Substitutions in a minibinder against a bacterial acetyltransferase

The target is an acetyltransferase from bacteria.

Target sequence: MVIKVLFEIKLWVFWFVKSVPGNIGCALRRAVLPAAIAKGAKVWDGVQIDMPSKLRIGLRTSINRGTILNCGGGITIGDDVLIGPDVIVYSQNHNYKDASRLVAEQGYSFAPVVIGDDVWIAARAVILPGVELGRGAVVASGAVVTKNVPPYTLVGGVPARALGRRTSDSDPQSSTT

Starting binder sequence: SKLMKIRMYFIYYLITVDPEKAKAFLRLLDKLEENGGRLSPEDEAELERLLEIFMRAGKEMQRRAAQ

This is the structural model for those sequences.
């Protein structure tokens, strides 16, 4: 009752704050959101953050429009990370295995997501709960990452698989497995 | 339309005039949600205090906009 009104107020405030464009909007979000957003980080307009109190964003990291950060299980993002538009990072899932009850009645399981420094997550990728992306990892557009990604590894596909590594000698996109 | 303007002024005041109070308010709402709708007596008192501050400020901005 009163709690529902308070949550509605939260939704109103958060909706406005996420809508402010430009560098002014990025500064406003860093100042107002109860997330730990480090110096130089840019959270662009249209980024949805659920439970921002459980979010940490490192130095100079950029998170692009339309990305959803579902932080119920915690999300830690390192320094110099590039997260493309319309990425989804989940740190919680509905429980569903008890077929005698509605999914909506079974609650959540939580598992943190850790994104290392110098990671690039390309547009429309999905990162599942409990995943760790190692330093320098690259997630190709549209990938669904279900397992940890080693450092400097390029992954892609649904479910994501290793496509190569970041090197000066070859194009990781040309790797097949 | 008038109600929409009033709500916009309230939100604008909340986040541009006193961002630290806005942050504290939103943090308490996160805590409330995480704890299944419960807060310690101290946190509940602080939430109520912040809400009163925001509502008072919003009414003042509405009054000025009507002039």
């Amino acid at each position: 009752m009163v709690i529902k009104v308070l949550f509605e107020i939260k939704l109103w405030v958060f909706w406005f704050v996420k809508s402010v464009p430009g560098n002014i909007g990025c500064a406003l979000r860093r100042a107002v959101l109860p997330a730990a957003i480090a110096k130089g980080a840019k959270v662009w307009d249209g980024v949805q953050i659920d439970m921002p109190s459980k979010l940490r964003i490192g130095l100079r990291t950029s998170i692009n429009r339309g990305t959803i950060l579902n932080c119920g299980g915690g999300i830690t993002i390192g320094d110099d990370v590039l997260i493309g538009p319309d990425v989804i990072v989940y740190s919680q899932n509905h429980n569903y295995k008890d077929a005698s009850r509605l999914v909506a009645e079974q609650g959540y399981s939580f598992a943190p997501v850790v994104i290392g420094d110098d990671v690039w997550i390309a547009a429309r990728a999905v990162i599942l709960p409990g995943v760790e992306l190692g330093r320098g990892a690259v997630v190709a557009s549209g990938a669904v990452v279900t397992k940890n990604v080693p450092p400097y590894t390029l992954v892609g596909g649904v479910p994501a698989r290793a496509l190569g590594r970041r090197t000066s000698d070859s194009d990781p996109q040309s790797s097949t497995t | 339309s008038k109600l929409m303007k009033i709500r916009m002024y309230f939100i604008y005041y909340l986040i541009t005039v006193d961002p630290e109070k806005a942050k504290a308010f939103l943090r308490l709402l996160d805590k409330l949600e995480e704890n299944g709708g419960r807060l310690s007596p101290e946190d509940e008192a602080e939430l109520e205090r912040l809400l009163e501050i925001f509502m008072r400020a919003g009414k003042e901005m509405q009054r000025r906009a009507a002039q």

All structures and binding changes here are computed predictions, not laboratory measurements.

Variant 1. P19I, F25I, D30T and G37W together would, on this prediction, make binding much weaker than in the starting design. Originally, binder P19 rests on target A31 and binder F25 on target I9, while binder D30 forms a salt bridge with target K10 and hydrogen bonds with target S53. The variant cannot be placed reliably, so its contacts are unknown. Losing the carboxylate at position 30 may matter, but no substitution is isolated. The starting design remains the current lead.

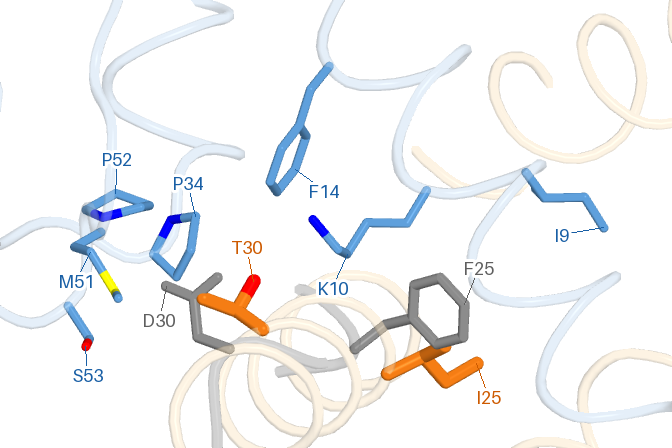
Binder D30T and F25I near target I9, K10 and S53, with old side chains in gray, new ones in orange and target residues in blue. Here and below, any dashes link polar atoms that lie close in one sampled model; the discussion ignores those that don't recur across predictions.

Variant 2. The L26F, R27V, L29M and E33Q variant should bind the target more tightly than the current lead, as modelled. All four lie in binder helix 2. F26 keeps leucine's contacts with target V13 and P34 and adds K10, F14 and L33, suggesting that the ring fills this largely nonpolar patch better. Binder V27 settles against target P34, and binder M29 adds target F7. Binder Q33 still touches target F7 and M51, but both it and binder D30 are left without a salt bridge to target K10. Credit belongs to the set, which is carried forward.

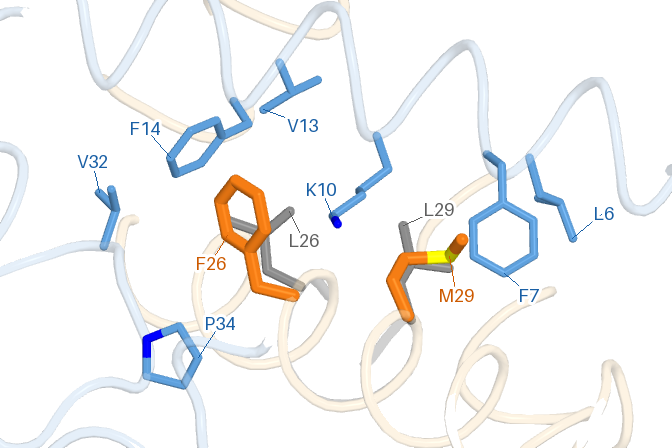
Binder L26F and L29M with target L6, F7, K10, V13, F14 and P34.

Variant 3. Computed for I11H, I15R, F25L and M29Q: much weaker binding to the target. In the current lead, I11 and I15 of helix 1 lie against target F16, F25 meets target K10, and M29 covers target L6, F7 and K10. No dependable arrangement emerges for the variant. Putting polar or charged groups on this greasy surface is a plausible cause, and the set is dropped.

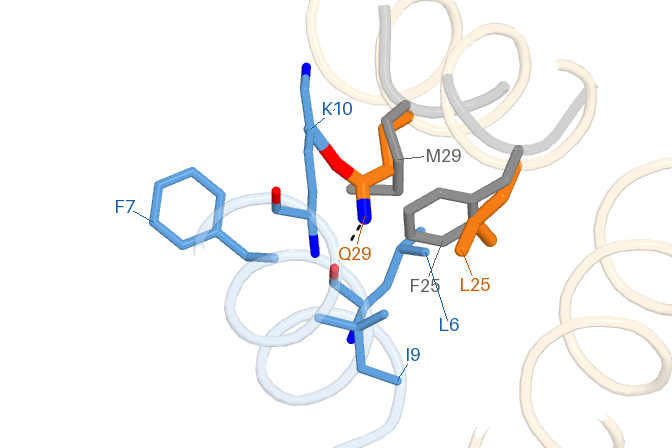
Binder M29Q and F25L with target L6, F7, I9 and K10.

Variant 4. R7S, M29L, D30E and L32A are predicted to make binding stronger. Binder S7 stays against target W12, and the restored L29 touches the same residues as methionine did. Binder E30, one methylene longer than aspartate, retains the packing against target M51, P52 and S53 and the hydrogen bonds to S53. Binder A32 meets target I3 as well as F7, and binder K23 gains a hydrogen bond to the backbone of target A31. Helix 2 may be seated better, though no single substitution can be credited. This becomes the current lead.

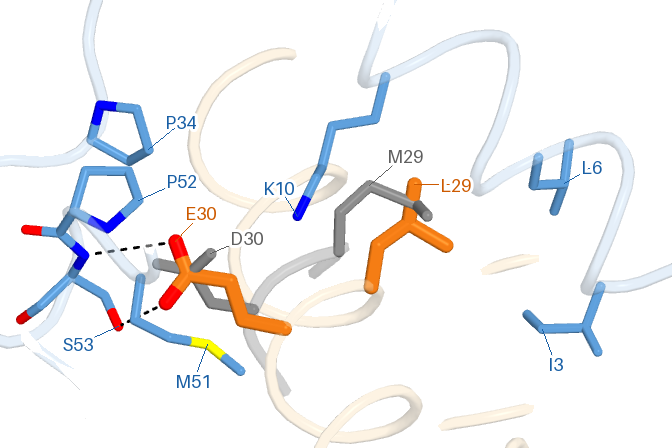
Binder D30E and M29L with target L6, K10, M51, P52 and S53.

Variant 5. The F10I variant is expected to bind more tightly than the current lead. In binder helix 1, F10 touches target I9, whereas I10 touches target V13. Binder I15 also gains target F16 and binder P19 gains target V32, while some contacts with target L6 and I9 disappear. The smaller aliphatic side chain may let the binder settle differently along the target helix. F10I is kept.

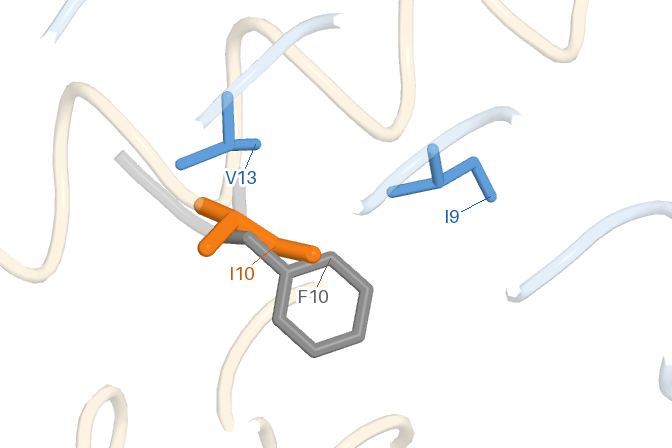
Binder F10I with target I9 and V13.

Variant 6. Computed for E34A: essentially unaltered binding. E34, in binder helix 2, lies against target M51 and forms a salt bridge with target K54. Alanine loses the bridge and only grazes M51. The ion pair apparently contributes little, as is common where water competes for the charges. The current lead keeps E34.

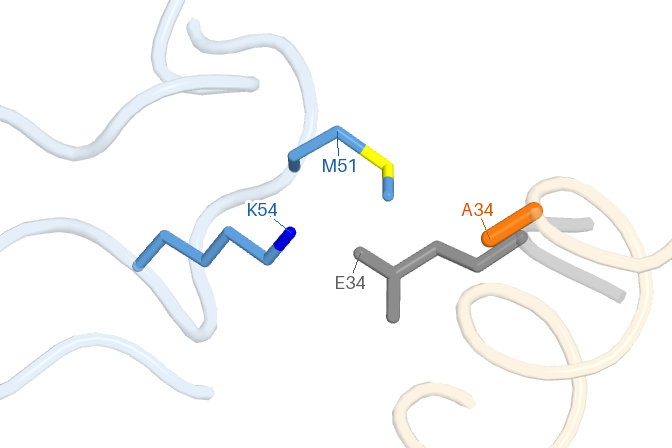
Binder E34A with target M51 and K54.

Variant 7. On this prediction, E30H would make binding much weaker. Binder E30 fits against the target loop at M51, P52 and S53, hydrogen bonding to both the backbone and side chain of S53. Histidine keeps a hydrogen bond to S53 but loses the backbone bond and the contacts with M51 and P52. A carboxylate probably satisfies this loop in a way the imidazole ring cannot. E30 stays.

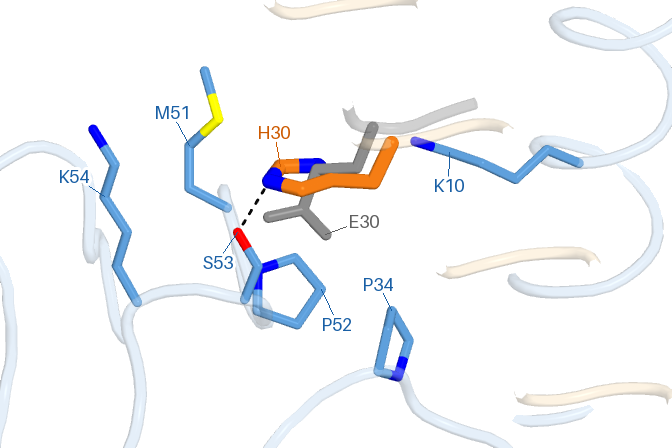
Binder E30H with target M51, P52, S53 and K54.

Variant 8. The L14F, I15G, A32I and E34I variant should, by prediction, bind far less tightly than the current lead. Beforehand, binder L14 contacts target V32, I15 contacts target F16, A32 contacts target I3 and F7, and E34 pairs with target K54. The new complex is too uncertain to read. Glycine removes a nonpolar side chain and tends to destabilize helices, while added bulk at 14 or 32 could crowd the interface. None of the four is retained.

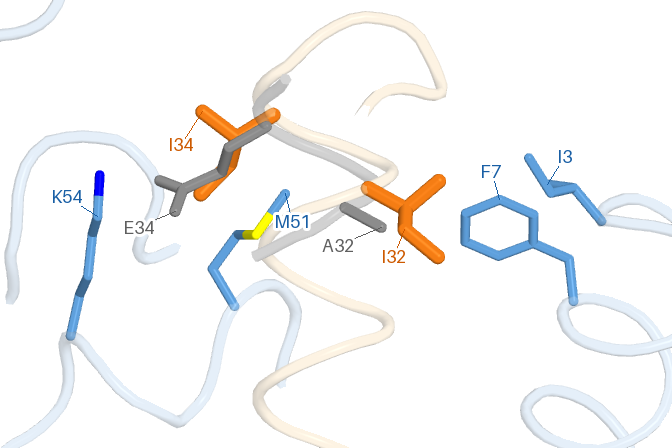
Binder A32I and E34I with target I3, F7, M51 and K54.

Variant 9. Computed for K23L: much weaker binding. K23, in binder helix 2, runs along target V32, L33 and P34 and hydrogen bonds to the backbone of target A31. Leucine preserves the L33 and P34 contacts but loses V32 and has no side-chain donor. Lysine seems to suit this spot because it combines a long nonpolar stem with an amine able to reach a backbone carbonyl. K23 stays.

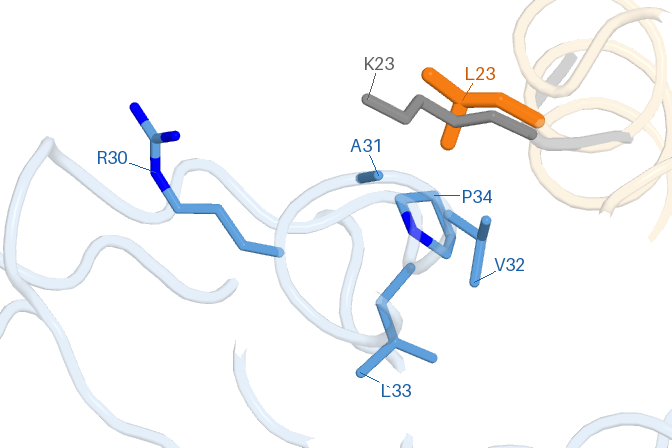
Binder K23L with target R30, A31, V32, L33 and P34.

Variant 10. A32I alone is predicted to make binding much weaker. Binder A32 sits against target I3 and F7, whereas isoleucine touches only F7, as leucine did just before variant 4. A small side chain may allow the two helices to approach more closely. This substitution could account for much of the loss in variant 8, though that does not clear the other three. The current lead keeps A32.

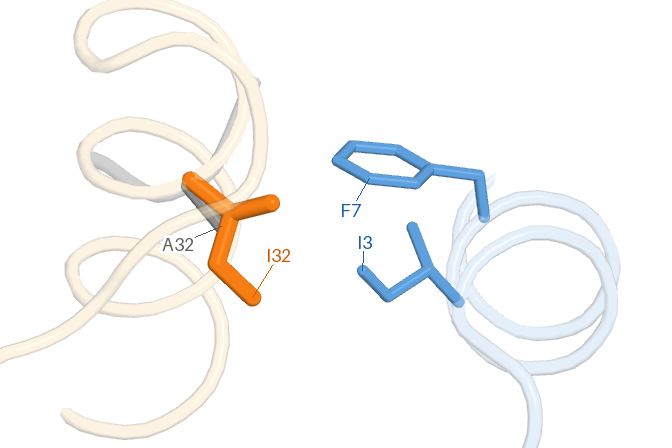
Binder A32I with target I3 and F7.

Variant 11. The L29V, E30M, E34K and L47P variant is expected to bind far less tightly than the current lead. No trustworthy placement is found, so any explanation rests on the old contacts. Methionine cannot reproduce the hydrogen bonds of binder E30 to target S53, and binder K34 would put a like charge near target K54. Binder L29 and L47 both touch target L6; valine shortens the first, and proline at the second may distort helix 3. The set is discarded.

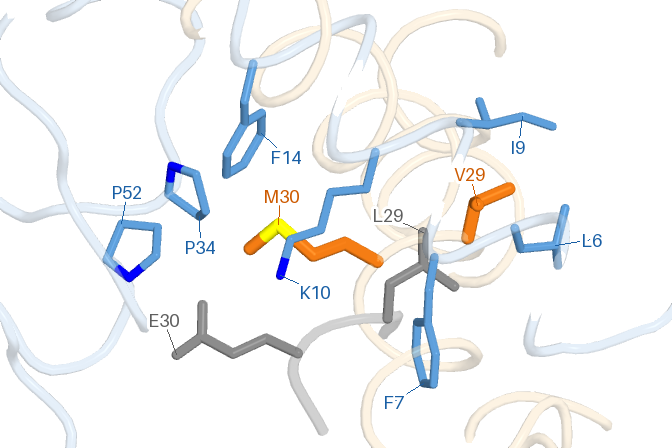
Binder E30M and L29V, laid onto the earlier design's pose, with target L6, F7, K10, P34 and P52.

Variant 12. Computed for L29W: much weaker binding. Tryptophan keeps the contacts of binder L29 with target L6, F7 and K10 and extends to I3 and F14. However, binder K23 loses its hydrogen bond to target A31, binder F26 loses target K10, and binder A32 loses target I3. The large indole appears to gain its own contacts at the expense of the rest of helix 2. L29 stays.

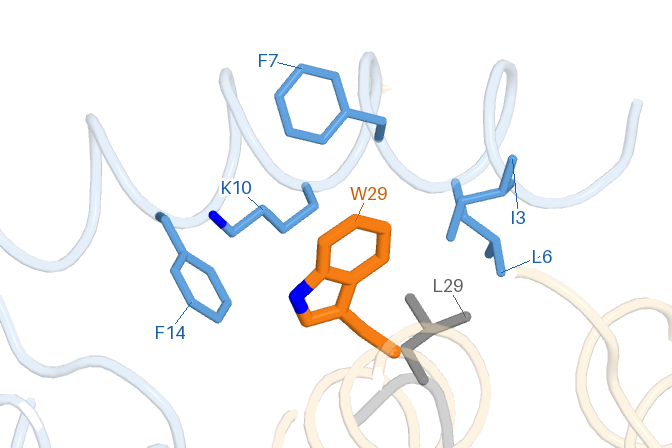
Binder L29W with target I3, L6, F7, K10 and F14.

Variant 13. On this prediction, L14A would make binding stronger. L14, in binder helix 1, rests on target V32, while alanine only brushes target A31 and V32. Nearby, binder I11 gains target V17, binder I15 moves from target F16 to L28, and binder P19 moves from target V32 to A31, although binder I10 loses target V13. Removing bulk plausibly lets the neighbouring side chains fit better. L14A joins the current lead.

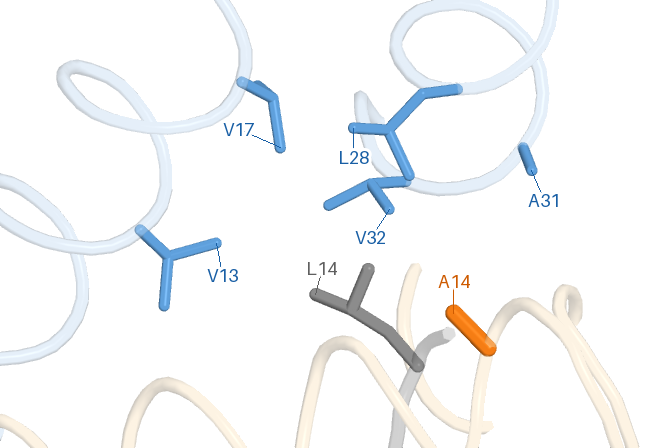
Binder L14A with target V13, V17, L28, A31 and V32.

Variant 14. The A14V, F25P, F26W and E34Q variant should bind far less tightly than the current lead, as modelled. In the lead, F26 nestles among target K10, V13, F14 and P34, and E34 pairs with target K54, while A14 and F25 hardly reach the target. The variant's contacts cannot be assigned with confidence. Proline may disrupt helix 2 and tryptophan may overfill the site at 26, but these effects are not separated. The lead is unchanged.

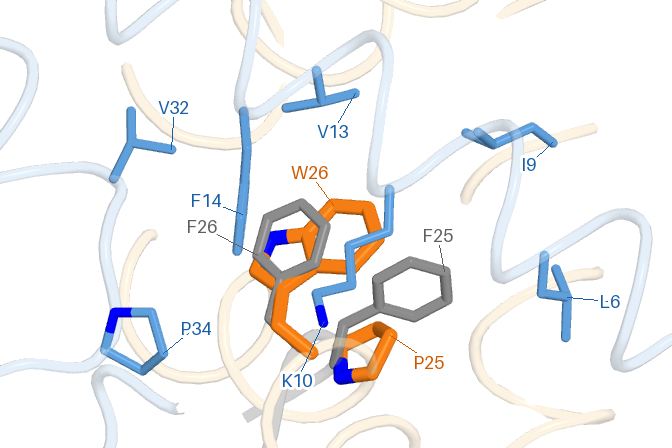
Binder F26W and F25P with target L6, K10, V13, F14 and P34.

Variant 15. Computed for P19A: about the same binding. P19, early in binder helix 2, leans on target A31, and alanine makes only a glancing contact there. This suggests that the contact adds little. The current lead keeps P19.

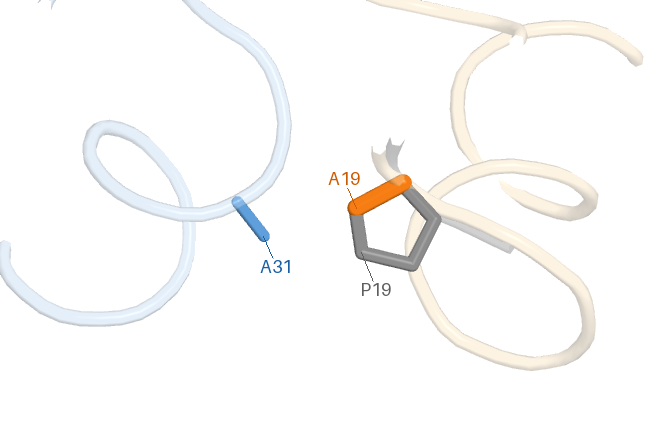
Binder P19A with target A31.

The best design overall is variant 13, predicted to bind far more tightly than the starting design, with a confidently modelled interface. It carries R7S, F10I, L14A, L26F, R27V, D30E, L32A and E33Q, with position 29 back at its original leucine.

Final binder sequence: SKLMKISMYIIYYAITVDPEKAKAFFVLLEKAQENGGRLSPEDEAELERLLEIFMRAGKEMQRRAAQ

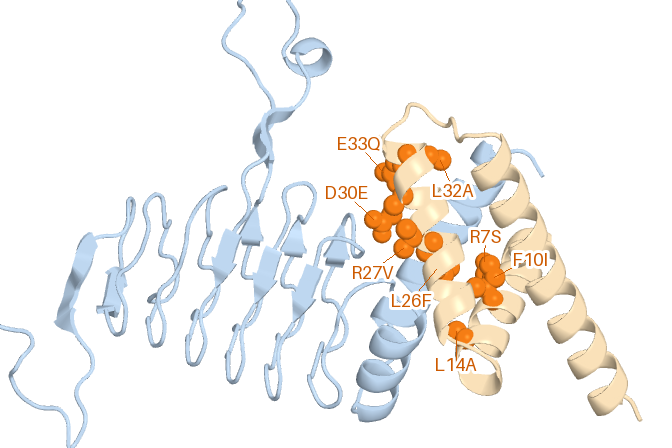
The final complex, with the target in pale blue, the binder in pale orange and side chains that differ from the start as orange spheres.

The predictions favor a binder that covers the target's nonpolar helical surface with side chains of well-matched size. On binder helix 2, that means phenylalanine at 26 against target V13, F14 and P34, a medium-sized residue such as leucine at 29 against target L6, F7 and K10, and alanine at 32 against target I3 and F7. The support for F26 comes only from combined substitutions. On helix 1, isoleucine is preferred to phenylalanine at 10 and alanine to leucine at 14, with binder I11 and I15 covering target V13, F16, V17 and L28.

They also favor polar anchors to the target backbone. Binder K23 bonds to it at target R30 or A31, depending on the design, and binder E30 holds the target loop at S53. Binder P19 and E34 appear less important, since each tolerates alanine.

The clearest things to avoid are extra bulk at binder positions 29 and 32 and replacements at 23 or 30 that give up the backbone hydrogen bonds. Proline or glycine within the helices and polar residues on the nonpolar face also look unfavorable, although they appear only alongside other substitutions.